# Redesigning a minibinder against a DNA polymerase beta domain protein

The surface covered by the binder combined nonpolar helical faces, strands bearing aspartates and aromatic rings, and several loops. It belonged to a DNA polymerase beta domain protein region from the TACK group, and the binder was a helical miniprotein of 83 residues. All structures and outcomes described here were computed, not measured.

Target sequence: MGEKTFEKSWARVVEEVVRRISAKFPQIEAVVVFGSWSRGRGGEWSDIDILIVVDEAEKYGVLERFAIATELGVRGTDIFIYSYREVESMAKKGNPLVLSALIEGIKIISSERIERLSRDIAKLYTRTRRMWKRLDSP

Starting binder sequence: MEEELFELLSKMLEKLLNSGPVSPEELKKQKRELYQEMLEEIESIEAGTEEEEERKKRLFEIFQFVIKVMERLIEYSEEDEEQ

In silico complex, binder last:
């Protein structure tokens, strides 16, 4: 009897996404699973949101990245591809997608600077009833 | 016409992905308006060749992605009901 597991099928889906994206972008800095992800099989799953942080993304415009994400994606995933600089900028602006990923997501792969950014941003924002809210001293 | 729609959707996507804190109520209104207006415009596109049909399909896919991004921003902005 091998190891008995109740592994969610999303782990295998994420592993496949990582494999495909790594072939396109060998220098992936982070892979973060986030959002209100559920099991996405046979209609029991909602889409799994995946943030890919890779500096080479800056070579591509928004529509090109959408095409790459669509081509390399796996059924039941939504893939968002950004450079570190873009993620940092979006986080500082309070973008809800990036805040959810960095603060509430599961980091499958993560660089030191992504970990640091995540900790710093978590000190500045909290989720309220209506939206992410910046926590300022003044 | 098709080129203008691609440009419009691309600009909307850039704004959404570059946004700061967002009002879920405002996004829900924008999503409803966009869905009604853009779906009608895209469906009205006549496509007689395979090439034209492919472009129409791609435009619809990008439109659906913009809507999905709006839905995600709404979802990530709203807090769970606290008991």
């Amino acid at each position: 009897m091998g190891e008995k597991t109740f592994e969610k099928s999303w782990a295998r889906v994420v592993e496949e996404v990582v494999r495909r994206i790594s072939a396109k972008f060998p220098q992936i800095e982070a892979v973060v699973v986030f959002g209100s992800w559920s099991r996405g099989r046979g209609g029991e799953w909602s889409d799994i949101d995946i943030l890919i942080v890779v500096d080479e993304a800056e070579k591509y415009g928004v529509l090109e990245r959408f095409a790459i994400a669509t081509e390399l994606g796996v059924r039941g995933t939504d893939i968002f591809i950004y450079s570190y600089r873009e993620v940092e900028s979006m986080a500082k602006k309070g973008n809800p997608l990036v805040l959810s990923a960095l603060i509430e997501g599961i980091k499958i792969i993560s660089s030191e600077r992504i970990e640091r950014l995540s900790r710093d941003i978590a000190k500045l924002y909290t989720r309220t009833r209506r939206m992410w809210k910046r926590l300022d001293s003044p | 016409m098709e080129e203008e729609l691609f440009e419009l959707l691309s600009k909307m996507l850039e704004k959404l992905l570059n946004s700061g804190p967002v009002s879920p109520e405002e996004l829900k209104k924008q999503k409803r308006e966009l869905y009604q207006e853009m779906l009608e415009e895209i469906e009205s596109i006549e496509a007689g060749t395979e090439e034209e049909e492919e472009r129409k399909k791609r435009l619809f896919e990008i439109f659906q992605f913009v809507i999905k991004v709006m839905e995600r921003l709404i979802e990530y902005s709203e807090e769970d009901e606290e008991q």

In the starting model, the binder's first helix lay against target V62, L63 and Y82, and the following loop passed target G94, N95 and P96. Its third helix ran from target L63 and F66, across the acidic D47, D49 and D78, to the loop containing R127. Each mutant was made from the baseline, the best design up to that point, and compared with it.

## 1. S19Q

Under S19Q, the predicted interface became neither stronger nor weaker. Binder S19, in the loop after the first helix, had hydrogen-bonded to target N95 through both side chain and backbone. Glutamine kept only the backbone bond, suggesting that the serine hydroxyl contributed little. The substitution was not retained.

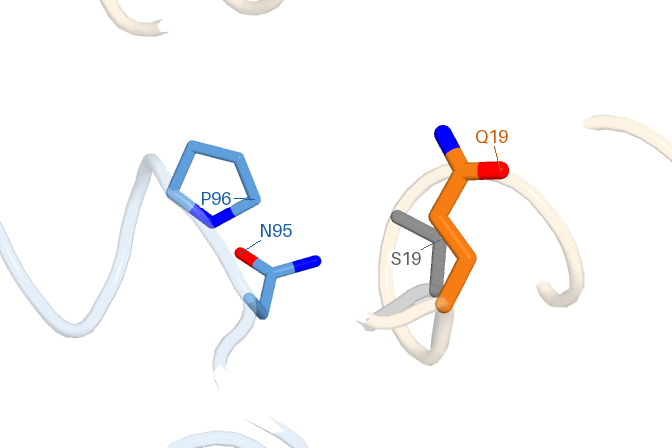
S19Q beside target N95 and P96, with the old side chain in gray, the new one in orange and target residues in blue. In every panel, a dashed line is a polar contact in that particular model; the text counts only contacts that most of the models share.

## 2. L73I

The predicted affinity conferred by L73I roughly equalled that of the baseline. Both isomers rested against target P96 from the third helix, and binder P21 gained a contact with target W132. The site apparently accepted either branching pattern, and leucine stayed.

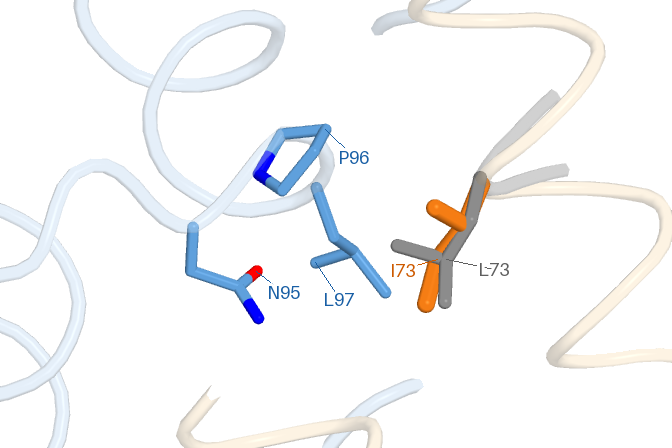
L73I with target N95, P96 and L97.

## 3. N18Q

For N18Q, the model indicated essentially unaltered binding. Binder N18, a loop residue, had only grazed target M90, K93 and N95, whereas the longer glutamine settled against M90. Elsewhere, binder D80 formed a salt bridge with target R41. These additions brought no clear benefit, and the baseline stood.

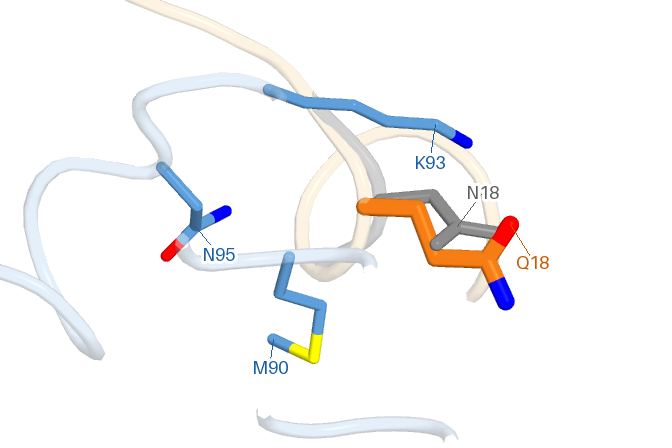
N18Q with target M90, K93 and N95.

## 4. E79L

Against the target, the E79L form was predicted to perform on a par with the baseline. In the binder's terminal loop, glutamate had touched target R127. Leucine extended this contact to T128 and R129 and made a main-chain hydrogen bond with R129. Broader contact did not translate into an advantage, so E79 was kept.

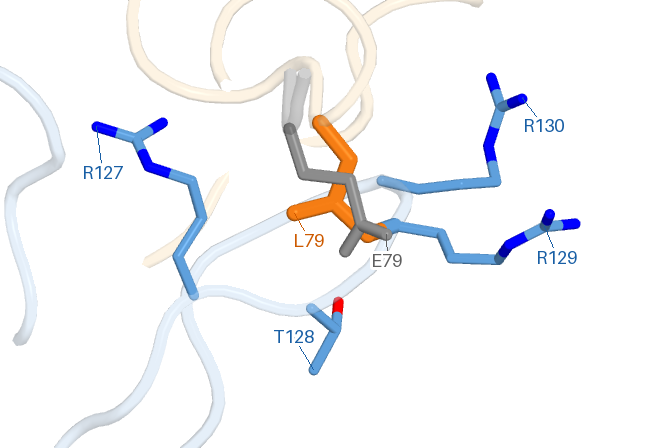
E79L alongside target R127, T128, R129 and R130.

## 5. R72K

R72K made for a better binder in the prediction. From the third helix, arginine had formed salt bridges with target D47, D49 and D78. Lysine gave up D47 but kept the other bridges, while fitting closely against D49, D78 and the ring of target F80. Its slimmer side chain probably suited the space better while still supplying positive charge to the acidic cluster. R72K entered the baseline.

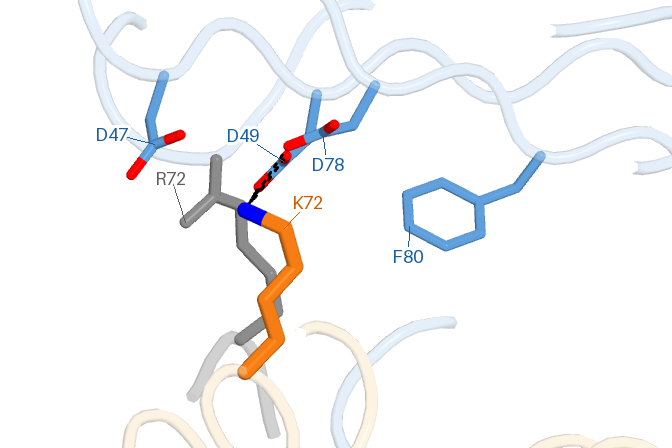
R72K among target D47, D49, D78 and F80.

## 6. L17M+I62W

With L17M+I62W, the binder was expected to bind far more tightly. At the end of the first helix, methionine preserved leucine's contact with target Y82 and its backbone hydrogen bond to target N95, and also reached target M90. In the third helix, tryptophan covered target V62 in addition to the L63 and F66 that isoleucine had touched. Binder S10 lost contact with target L63, and binder S19 lost its backbone bond to N95.

Both substitutions plausibly buried more nonpolar surface, one with a flexible chain and the other with a broad ring. Because they arrived together, the gain could not be assigned to either. Both were carried forward.

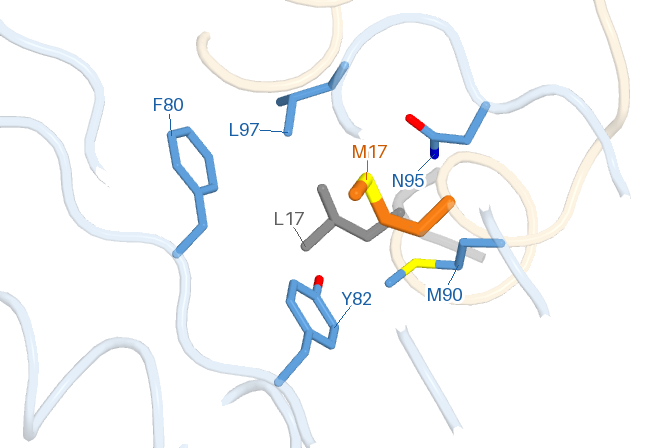
L17M, part of the double substitution, with target F80, Y82, M90, N95 and L97.

## 7. M17I+E79S

Under M17I+E79S, the modelled interface became much weaker. Isoleucine retained methionine's contacts with target Y82, M90 and N95. Serine lay against target R127, where glutamate in this baseline had only brushed R127 and R129. These contacts did not explain the loss. A side chain branched near the backbone may have fitted position 17 poorly, but neither substitution was tested alone. The pair was discarded.

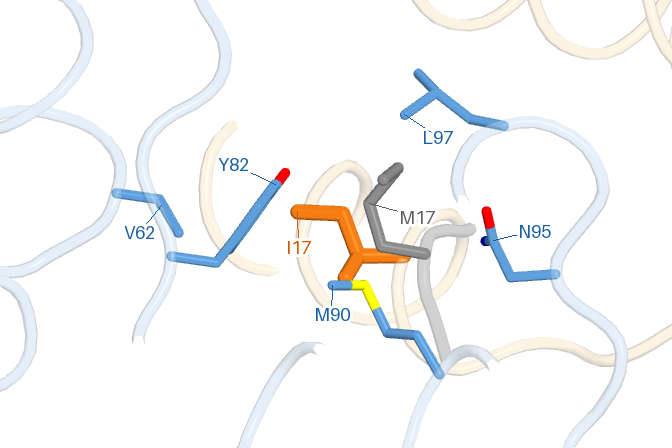
M17I, part of the double substitution, with target V62, Y82, M90, N95 and L97.

## 8. L73Q

The computed affinity of L73Q trailed that of the baseline. Glutamine still touched target P96, but placed a polar amide against the proline's nonpolar ring. Since isoleucine had been tolerated, hydrophobic character probably mattered more here than exact shape. Leucine was retained.

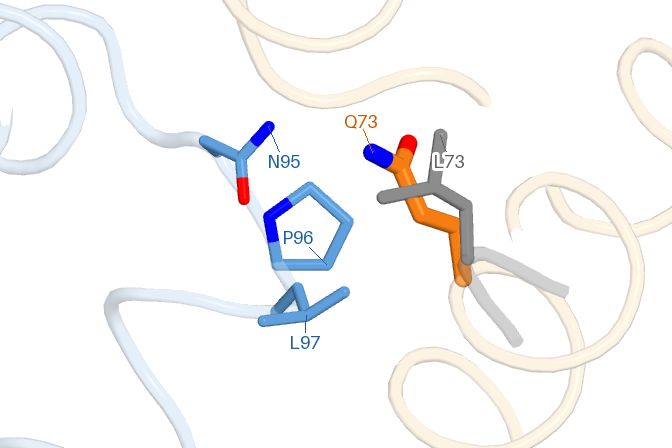
L73Q with target N95, P96 and L97.

## 9. F65K

For F65K, the model indicated severely impaired binding. Binder F65, in the third helix, had rested against target F66. Lysine abandoned that ring and hydrogen-bonded to target T70. Binder W62 also lost its contacts with target V62 and F66, while binder L13 and V69 came against F66, and binder E75 approached the like-charged target D49. The aromatic pairing had probably helped organize the surrounding patch, a role that a hydrogen bond could not fill. F65 stayed.

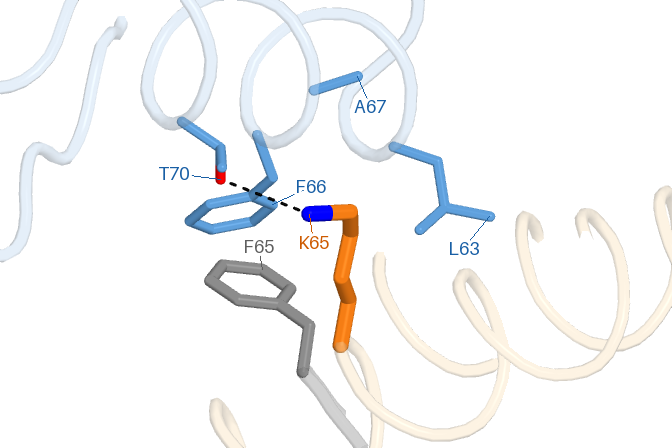
F65K with target L63, F66, A67 and T70.

## 10. F6I+S77W

Against the target, the F6I+S77W form was predicted to perform worse than the baseline. In the first helix, the smaller isoleucine scarcely reached target L63, which phenylalanine had contacted firmly. At the end of the third helix, tryptophan lay against target P96 and M131, but the main-chain hydrogen bond from S77 to M131 disappeared. So did the bond between binder E75 and target S36. Either substitution could have been responsible, and neither was kept.

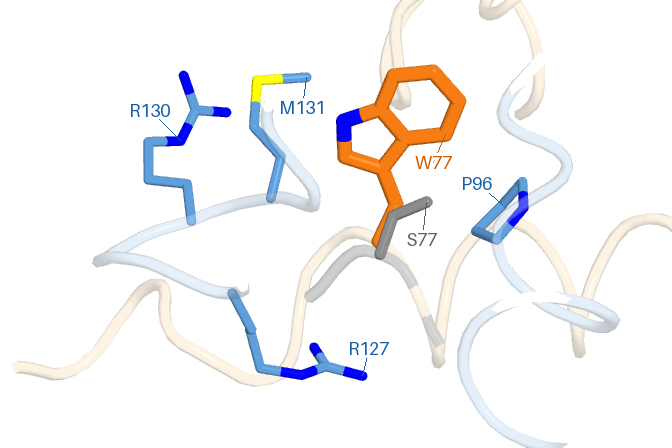
S77W, part of the double substitution, with target P96, R127, R130 and M131.

## 11. W62D+L73Q

W62D+L73Q made for a far worse binder in the prediction. Aspartate touched only target L63, leaving the V62 and F66 contacts of tryptophan unmade. Glutamine remained against target P96 and added a hydrogen bond to target N95. The first helix rearranged its contacts as well: binder E14 left target V62, and the backbone bond to N95 passed from binder M17 to L16.

L73Q alone had been unfavorable, but the larger loss here suggested an added cost from putting a charge on the nonpolar patch. The baseline was unchanged.

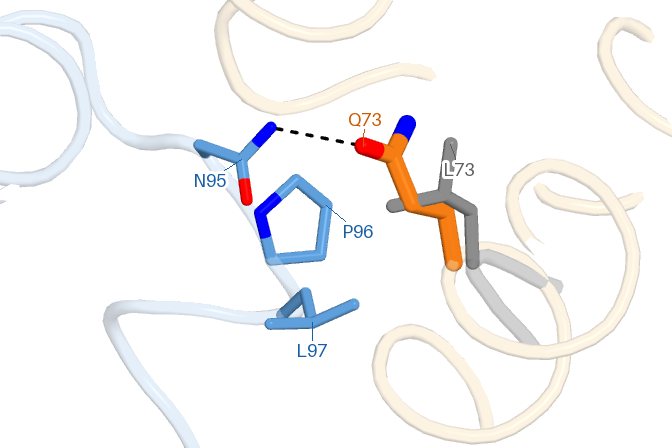
L73Q, part of the double substitution, with target N95, P96 and L97.

## 12. M17R

With M17R, the binder was expected to bind far less tightly. Arginine kept the contacts with target Y82 and M90 and formed a salt bridge with target E86, but it also came close to the positive target R65. Its backbone no longer bonded to target N95, although that of binder L16 did, and binder E14 and E75 lost their contacts with target V62 and S36, respectively. Repulsion and the cost of burying a charge probably outweighed the new bridge. Methionine stayed.

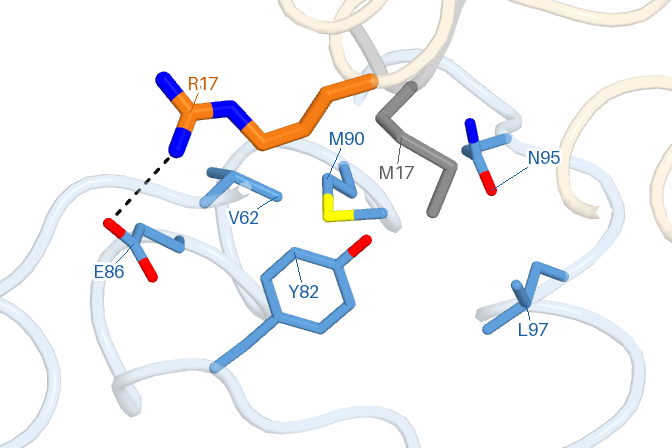
M17R with target V62, Y82, E86, M90, N95 and L97.

## 13. M17F

Under M17F, the predicted interface became much weaker. Phenylalanine preserved methionine's contacts and also reached target F80 and L97. Binder L73 gained contact with L97 too, while the bond from binder E75 to target S36 was lost. The added contacts did not account for the outcome, though a rigid ring may have crowded the site. Hydrophobicity alone seemed insufficient at position 17, and the substitution was dropped.

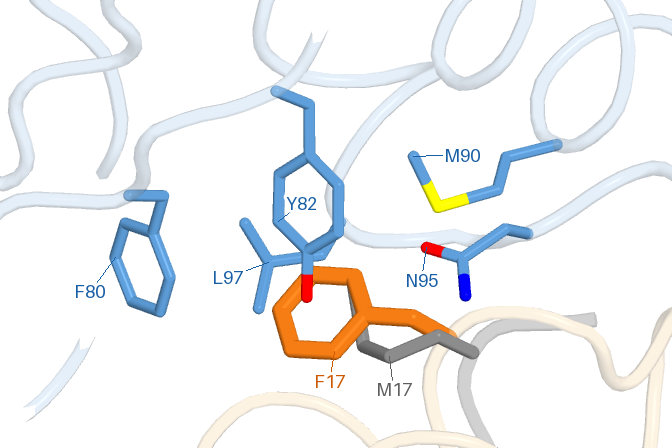
M17F with target F80, Y82, M90, N95 and L97.

## 14. Y76W

The computed affinity of Y76W fell below that of the baseline. Near the end of the third helix, tyrosine had nestled among target F34, G35, P96, L97 and S100, hydrogen-bonding to D49 and, through a backbone bond, to R127. Tryptophan kept G35 and S100 and reached target R39, but lost the rest, and binder E75 again released target S36. The larger ring, which lacks a hydroxyl, apparently could not occupy the same pocket. Y76 was retained.

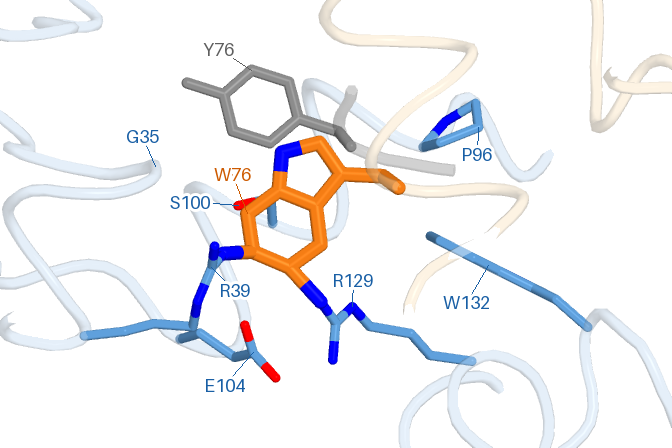
Y76W with target G35, R39, P96, S100, E104, R129 and W132.

## 15. W62D

For W62D alone, the model indicated severely impaired binding. As in mutant 11, aspartate touched target L63 but not V62 or F66. Binder L13 moved against L63, and binder E14 lost V62. This substitution was therefore enough for a large loss without L73Q, probably because a short carboxylate could not cover the hydrophobic face. Tryptophan stayed.

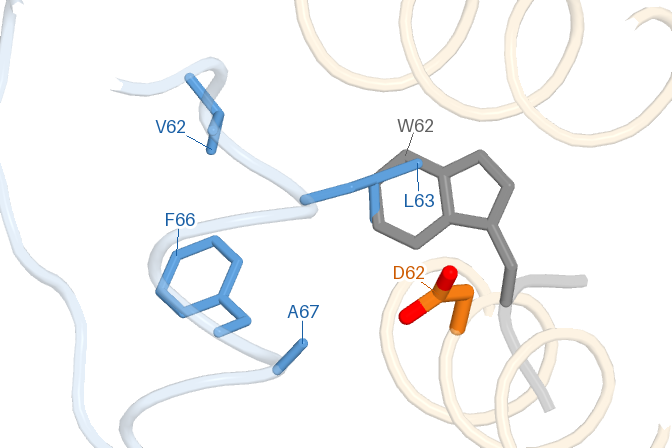
W62D with target V62, L63, F66 and A67.

## 16. D80A

Against the target, the D80A form was predicted to perform better than the baseline. Neither aspartate nor alanine made a persistent target contact from this position in the terminal loop, so the contacts offered no explanation. Removing a charge from the acidic tail may have acted indirectly. D80A was carried forward.

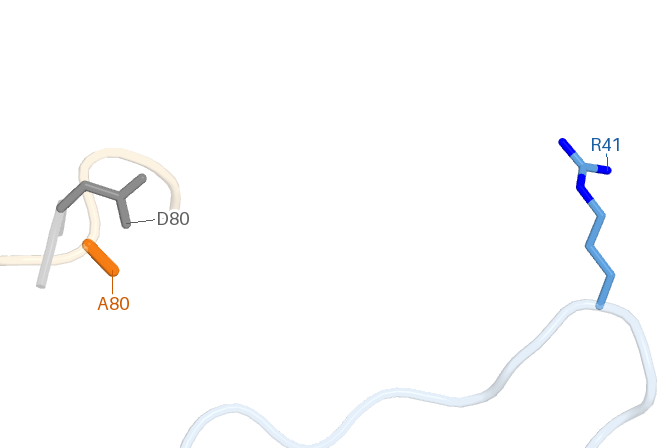
D80A with target R41.

## What the predictions favored

The best design was mutant 16, which carried L17M+I62W+R72K+D80A and was predicted to bind far better than the starting design, with a confidently modelled interface.

Final binder sequence: MEEELFELLSKMLEKLMNSGPVSPEELKKQKRELYQEMLEEIESIEAGTEEEEERKKRLFEWFQFVIKVMEKLIEYSEEAEEQ

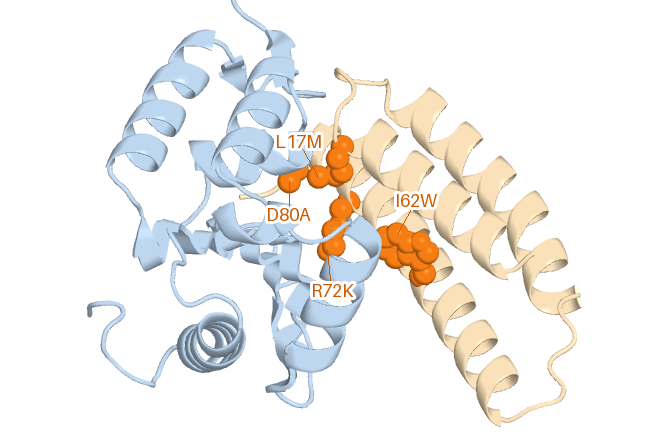
The final complex, with the target in pale blue, the binder in pale orange and the side chains that differ from the start as orange spheres.

The predictions favored nonpolar cover for target V62, L63 and F66, supplied by binder W62 and F65 alongside F6 and L13. Against target Y82 and M90, they favored a flexible, uncharged methionine at binder position 17. Lysine at 72 suited target D49, D78 and F80 better than arginine did. Position 73 preferred an aliphatic side chain against target P96, and tyrosine at 76 combined pocket filling with a hydrogen bond to target D49. The substitutions tried singly at loop positions 18, 19 and 79 made little difference, while alanine was preferred to aspartate at 80.

The changes to avoid, on these predictions, were aspartate at 62, lysine at 65, arginine or phenylalanine at 17, glutamine at 73 and tryptophan at 76. A new salt bridge, hydrogen bond or nonpolar contact did not rescue a side chain whose shape or charge appeared ill suited to its site.